A nanobody against a glycolipid transfer protein domain

A tryptophan stands at the start of a helix in the target, a glycolipid transfer protein domain-containing protein from Ditrysia. Its indole ring marks one edge of the site considered here, a largely nonpolar surface formed by helices and their adjoining loops.

The target sequence is: MASAIISPTNFVLEEINFFPCDVNGKINFVQFMKATSDLLVLVDRLGKVFVPVKHDMQGNIDKIKKRYKYKEDSCLLELMLEEIHNGKPIAAESVLWLNRALLFFELTFQELLRNLKLQQYDANMKKIFTLAYEGSVKQYHNWVTQQIFNAICKMSPTLPQILKAFEVEDNIKAFESRLSNFNVTLHLVRCKIDNFFRDHNLFNNTN

The starting nanobody is: EVQLVESGGGLVQAGGSLRLSCVASGIILGDHILAWYRQPPGNERDWVATIVKQYTDYADSVKGRFTVSRDNAKNTLYLQMNSLEPEDTATYYCWDFDALIWGQGTLVTVSS

Modelled complex:
Amino acid sequence: MASAIISPTNFVLEEINFFPCDVNGKINFVQFMKATSDLLVLVDRLGKVFVPVKHDMQGNIDKIKKRYKYKEDSCLLELMLEEIHNGKPIAAESVLWLNRALLFFELTFQELLRNLKLQQYDANMKKIFTLAYEGSVKQYHNWVTQQIFNAICKMSPTLPQILKAFEVEDNIKAFESRLSNFNVTLHLVRCKIDNFFRDHNLFNNTN
Amino acid sequence: EVQLVESGGGLVQAGGSLRLSCVASGIILGDHILAWYRQPPGNERDWVATIVKQYTDYADSVKGRFTVSRDNAKNTLYLQMNSLEPEDTATYYCWDFDALIWGQGTLVTVSS
């Protein structure tokens, strides 16, 4: 009986907004902020070990929203440029730190996808998080912050625990496809923000 | 039962000082990574200070005014707050990163 019924897909990532596509060289501000906030829903599900990461990213989100006056069609890059020209770049610096943290998750998701494609559910998540950390934010962190991240990596959830936390169940292939598409939008937006800071010679020495 | 209990909060005038304590029971703090966070009224929790072994780090807003320390013999984490400003008004929480537990919080109110 039941074999003819296919359960609908309803894993957490289906509810998460994707990062905005580049439209004529512009990044939609509202979509960027919404996608970043939705990513923190995933971070919450990874467990209490990620509390320092969540609070840091949330604090930067709050600074950006408080600083910028924006409309539905506002461009993130234009808002940052206006701020930089008119004073201290408080919100632009918060975008810098968000973008650095987003690289950590991009690299983590890239390794998750590799292991899912190979059906290696016993993946060493400590190593995956460690390599993601080393390839992203470690260079900007002092020794104390590095010890916090070492502990995060040591106490990280396993791949089966992550799949359970994201409510993937039997829908691994659908999850893999959606995560891949999500990570593409994350990569593209992050690179465009990196290029903005490089092109304007900003924050070259900020820790 | 494992818990962290903060104390030492209260009302203080700007420029004043307070010392917060966070006493652990049911666990040994030892070399745990410990931190203070604060939640201003109507806002999210903000990081204040972290201690790892003998090393400390501080949010820019409190650097030079606040000092985090611990006394392992008393199983207690401290936050010495000097030169208090109205912007320091918040509920202060201790966080044990290794045990993944928060304290219950202690309210600090700084009047102008």
């Amino acid at each position: 009986m039941a074999s003819a019924i296919i359960s609908p897909t309803n894993f957490v990532l289906e509810e998460i907004n994707f990062f905005p596509c580049d439209v004529n060289g512009k990044i939609n501000f509202v979509q960027f902020m919404k996608a970043t906030s939705d990513l923190l829903v995933l971070v919450d599900r990874l467990g209490k070990v990620f509390v320092p990461v969540k609070h840091d990213m949330q604090g930067n989100i709050d600074k950006i929203k408080k600083r910028y006056k924006y409309k539905e069609d506002s461009c993130l890059l234009e808002l940052m440029l206006e701020e930089i020209h008119n004073g201290k770049p408080i919100a632009a610096e918060s975008v810098l730190w968000l973008n650095r943290a987003l690289l950590f998750f991009e690299l983590t998701f890239q390794e998750l996808l590799r292991n899912l494609k190979l059906q290696q559910y016993d993946a060493n998540m400590k190593k995956i998080f460690t390599l993601a950390y080393e390839g992203s934010v470690k260079q900007y962190h002092n020794w104390v912050t590095q010890q916090i991240f070492n502990a995060i990596c040591k106490m990280s959830p396993t791949l089966p625990q992550i799949l359970k936390a994201f409510e993937v169940e039997d829908n691994i292939k659908a999850f893999e496809s959606r995560l891949s598409n999500f990570n593409v939008t994350l990569h593209l937006v992050r690179c465009k923000i990196d290029n903005f800071f490089r092109d304007h010679n900003l924050f070259n020495n900020t820790n | 039962e494992v818990q962290l209990v903060e104390s030492g909060g209260g009302l203080v005038q700007a420029g004043g000082s307070l010392r917060l304590s966070c006493v652990a029971s049911g666990i040994i703090l030892g070399d745990h990574i410990l931190a203070w966070y604060r939640q201003p009224p109507g806002n999210e929790r903000d990081w204040v200070a972290t201690i790892v072994k003998q090393y400390t780090d501080y949010a820019d807003s409190v650097k030079g005014r606040f000092t985090v320390s611990r006394d392992n013999a008393k199983n207690t984490l401290y936050l010495q707050m000097n030169s208090l400003e109205p912007e320091d008004t918040a509920t202060y929480y201790c966080w044990d990163f290794d045990a993944l537990i928060w304290g219950q919080g202690t309210l600090v109110t700084v009047s102008s």

All structures and outcomes described here come from computation, and none has been measured. Residues are numbered sequentially along each chain, without an antibody numbering scheme.

In the starting model, binder Y55 and V52 lie against that tryptophan, W143, while binder D57 hydrogen bonds to target N142. In CDR3, F97 sits among target V49, P52, I148, A151, I152 and M155, flanked by the binder's W95 and L100. The framework meets target H55 and Q58. This nanobody is the initial working design, and each mutant is made from, and compared with, the working design of the moment. Its substitutions are kept only if it improves on that design.

The mutant carrying D57N and L100V comes out far behind in the prediction. Binder D57 ordinarily bonds to target N142 and rests on V144, while binder L100 covers target K48 and V49. Removing a charge and shortening the leucine leaves no reliable bound arrangement, and either substitution could be responsible.

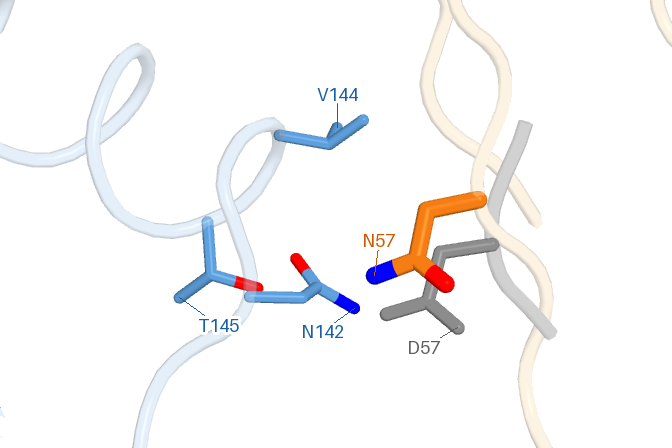
D57N beside target N142, V144 and T145, with the old side chain in gray, the new one in orange and target residues in blue. These views use one predicted model apiece and draw its polar contacts as dashes; the description keeps to bonds found in a majority of the models.

W95E with F97V brings a large predicted loss. The original rings lie against target V51 and the nonpolar patch around I148, respectively. The model cannot place the mutant with confidence, plausibly because a carboxylate and a small valine replace too little of their hydrophobic surface.

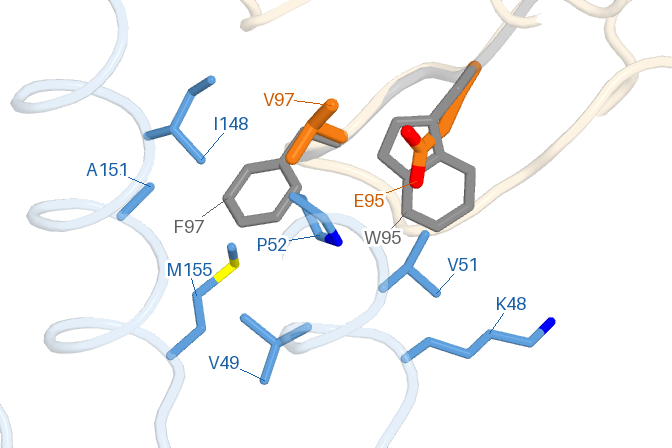
F97V and W95E laid onto the earlier pose, near target V49, V51, P52 and I148.

Combining D57E with L100R gives a much poorer predicted binder. The acid facing target N142 grows longer, and a positive charge replaces the leucine beside target K48. Repulsion from that lysine is a reasonable suspicion, but there is no dependable complex in which to check it.

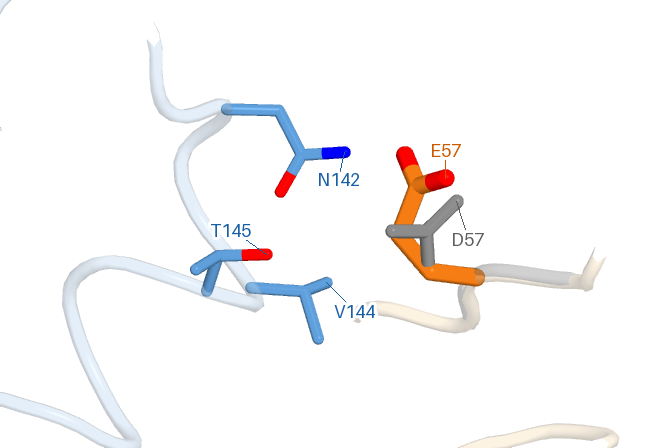
D57E overlaid on the earlier pose, with target N142, V144 and T145.

With Y55K and F97I, the nanobody scores far below the working design. It gives up one aromatic ring on target W143 and another between target V49 and I148. Its position on the target becomes uncertain, so the cost cannot be divided between the two sites.

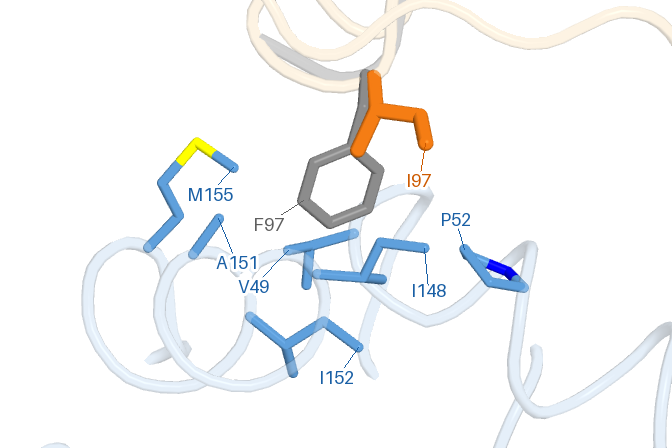
F97I set on the earlier pose, among target V49, P52, I148 and M155.

The Y55F and F97K mutant is much less likely to bind, by the model, and finds no convincing placement. Phenylalanine preserves the ring that meets target W143, whereas lysine brings a charge to a position surrounded by nonpolar target residues. Chemistry points to the lysine, although the pair does not isolate it.

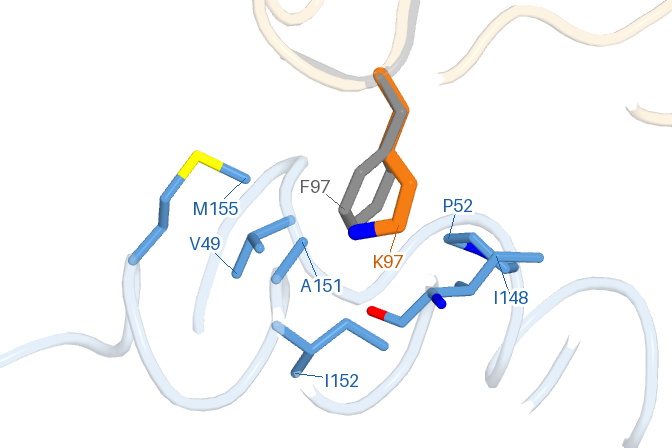
F97K superimposed on the earlier pose, with target V49, I148, A151 and I152.

I33V paired with W95R falls far behind in the prediction. Binder I33, in CDR1, normally touches target I148, and binder W95 touches target V51. Trimming the first and making the second cationic may weaken two nonpolar contacts at once, though the mutant complex is too uncertain to show this.

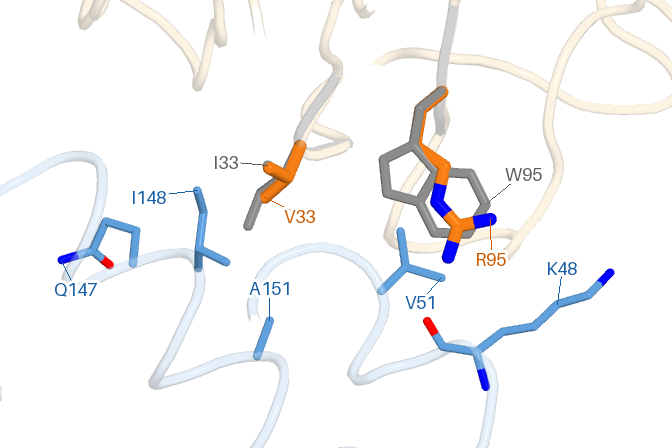
I33V and W95R laid onto the earlier pose, near target K48, V51, Q147 and I148.

F97L together with D98F comes out ahead in the prediction. Binder L97 keeps target V49, I148 and A151 while letting go of P52, I152 and M155. Next to it, where the aspartate only grazes target M155, the new F98 lies against both that methionine and A151. Binder T50 also gains contact with target I148. Exchanging an acid for a ring probably suits this greasy surface, with two side chains now sharing its coverage, but neither can be credited alone. Both substitutions enter the working design.

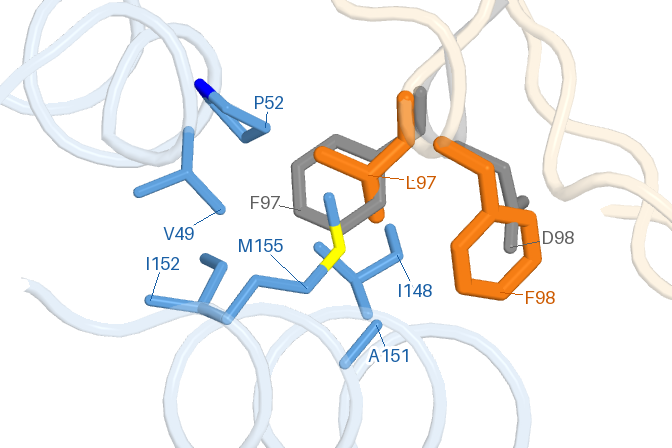
F97L and D98F against target V49, I148, A151 and M155.

Q54E and Y55K leave the prediction about level. Binder position 54 makes no lasting contact as either glutamine or glutamate. The lysine rests on target W143 as the tyrosine does, presumably because its long chain can also lie along an indole ring. The working design stays as it is.

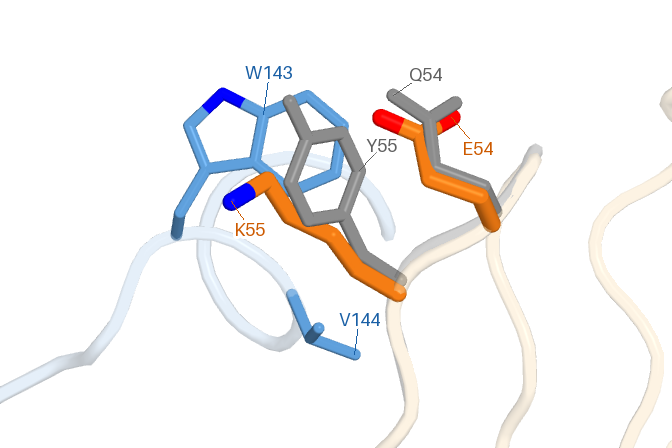
Y55K and Q54E, shown with target W143 and V144.

A large predicted loss follows from D57H with L100V. Histidine replaces the acid that bonds to target N142, and valine shortens the side chain that now spans target K48, V49 and M155. No trustworthy complex emerges. Both mutants containing L100V also alter binder D57, so the effects remain entangled.

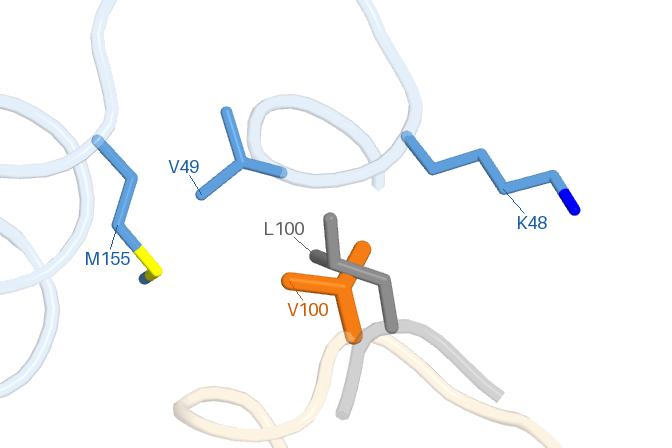
L100V next to target K48, V49 and M155.

The I28S and Y55K mutant is a better predicted binder. Binder position 28, in CDR1, has no persistent contact with the target before or after, and K55 again takes the tyrosine's place on target W143. The contacts do not explain the gain. Because Y55K makes little difference alongside Q54E, its partner substitution seems to matter, perhaps indirectly. S28 and K55 are both carried forward.

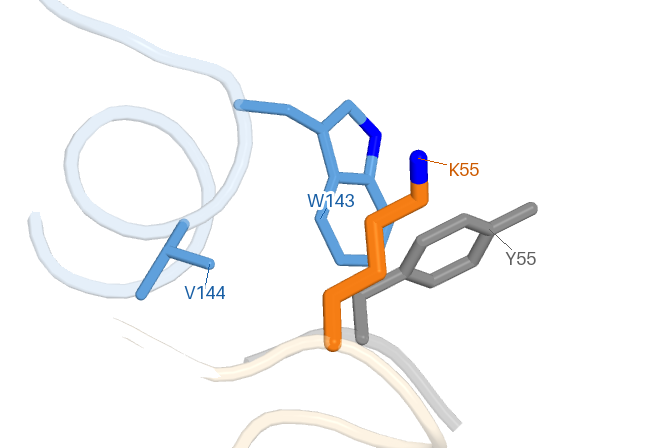
Y55K beside target W143 and V144.

T56P with L100P scores below this new working design. Binder position 56 only brushes target V144 in either form. At position 100, proline keeps target K48 but loses the leucine's contacts with V49 and M155. That lost coverage is a likely cause, although either proline could also constrain its loop unfavorably.

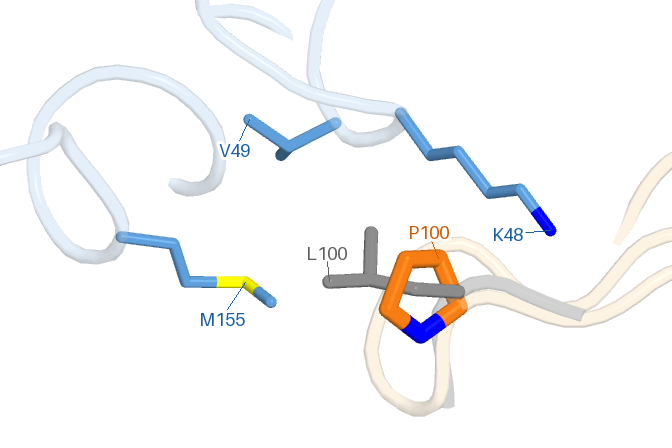
L100P, shown with target K48, V49 and M155.

D57E and F98G together make a much poorer predicted binder. The glutamate retains the hydrogen bond to target N142 and the contact with V144. Glycine, however, gives up the ring's contact with target A151 and merely skims M155. The visible loss is at binder position 98, but D57E has now appeared in two poorly rated mutants and cannot be assumed harmless.

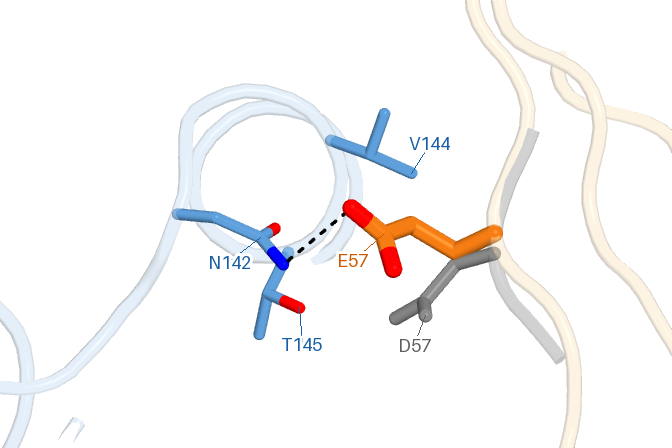
D57E near target N142, V144 and T145.

Introducing T56Y and L100F puts the nanobody far behind in the prediction. One ring replaces a threonine at the margin of target V144, and another replaces the leucine over target K48, V49 and M155. The extra bulk may be hard to accommodate, but the model settles on no arrangement that would reveal where.

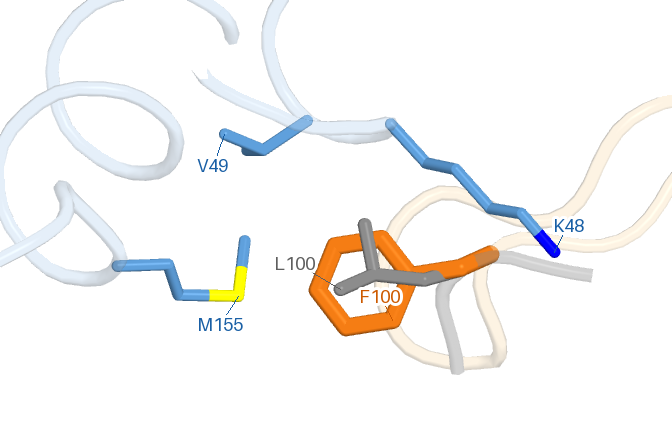
L100F alongside target K48, V49 and M155.

With I33V and L100I, the mutant is much less likely to bind, by the model. In the working design, binder I33 meets target Q147 and I148, while binder L100 reaches from target K48 to M155. Both substitutions preserve hydrophobic character, yet the placement becomes unreliable. This suggests that length or branching matters at one or both positions.

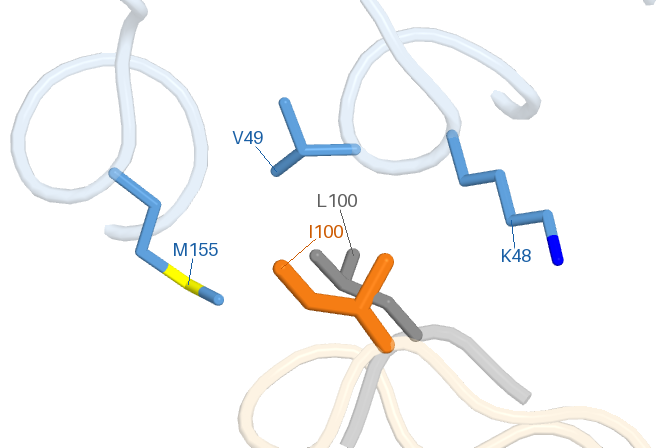
L100I facing target K48, V49 and M155.

L97E with L100E produces a large predicted loss. Binder E100 keeps the leucine's three target neighbors, including the oppositely charged K48. Binder E97 holds on to target V49 and P52 but loses I148 and A151, which L97 also touches in the working design. Carboxylates are costly to strip of water, and this mostly nonpolar surface probably offers too little in return.

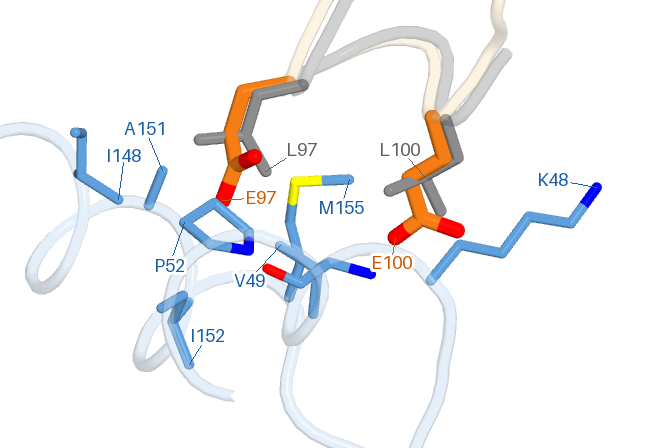
L97E and L100E among target K48, V49, P52, I148, A151 and M155.

The W95F and L97I mutant scores far below the working design and lacks a dependable bound position. A smaller ring replaces the indole on target K48 and V51, and the side chain between target V49 and I148 now branches closer to the backbone. Isoleucine or valine at binder position 97 accompanies a loss each time, which hints at a shape requirement, though always with a second substitution present.

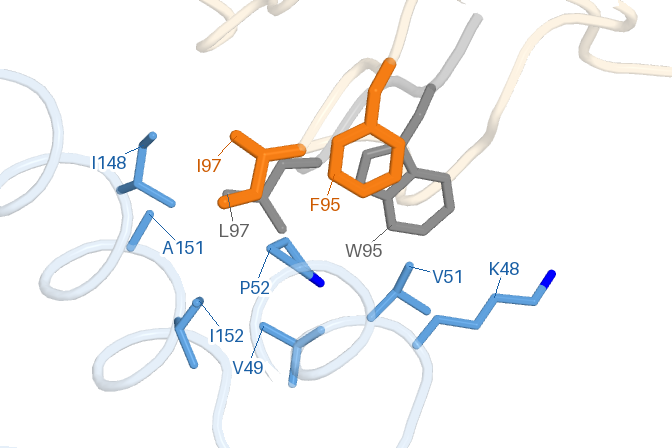
L97I and W95F near target K48, V49, V51, P52 and I148.

W95D combined with L97Y also comes out far behind in the prediction. A short acid replaces the tryptophan over target V51, and tyrosine brings a ring and a hydroxyl toward the patch around target I148. Lost coverage and crowding are both plausible, but the modelled complex is too doubtful to distinguish them.

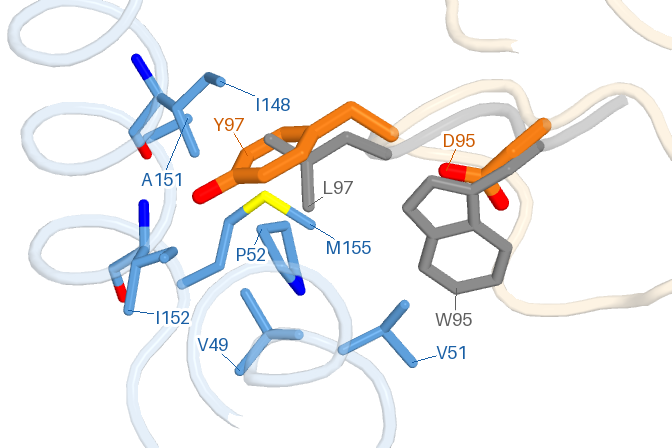
L97Y and W95D overlaid on the earlier pose, with target V49, V51, P52 and I148.

The best design overall carries I28S, Y55K, F97L and D98F. It scores far above the starting nanobody, and its interface is predicted with moderate confidence.

Its sequence is: EVQLVESGGGLVQAGGSLRLSCVASGISLGDHILAWYRQPPGNERDWVATIVKQKTDYADSVKGRFTVSRDNAKNTLYLQMNSLEPEDTATYYCWDLFALIWGQGTLVTVSS

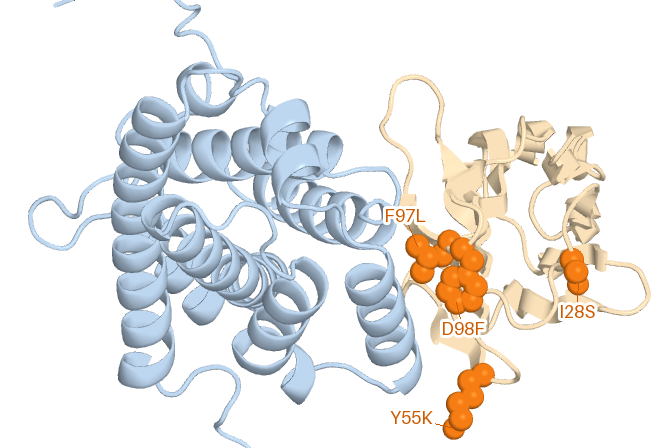
The whole final complex, with the target in pale blue, the binder in pale orange and the side chains that differ from the start as orange spheres.

The predictions favor a binder that covers the target's nonpolar surface with closely fitting CDR3 side chains. Binder W95 lies on target K48 and V51, and binder L97 fills the space among target V49, P52, I148 and A151. The binder's F98 adds a ring on target A151, and its L100 spans target K48, V49 and M155. Every mutant that replaces binder W95 or L100 fares worse, even with similar residues, though none of these substitutions is tested alone.

Around that core, the predictions favor keeping binder I33 against target Q147 and I148, and binder D57 hydrogen bonded to target N142. Target W143 is met by binder V52 and accepts either tyrosine or lysine at binder position 55. The framework contacts with target H55 and Q58 remain untested, as does the close approach of two acids, binder D46 and target D62. By the model, the things to avoid are charges at binder positions 95, 97 and 100, branching next to the backbone at 97 or 100, and loss of the ring at 98.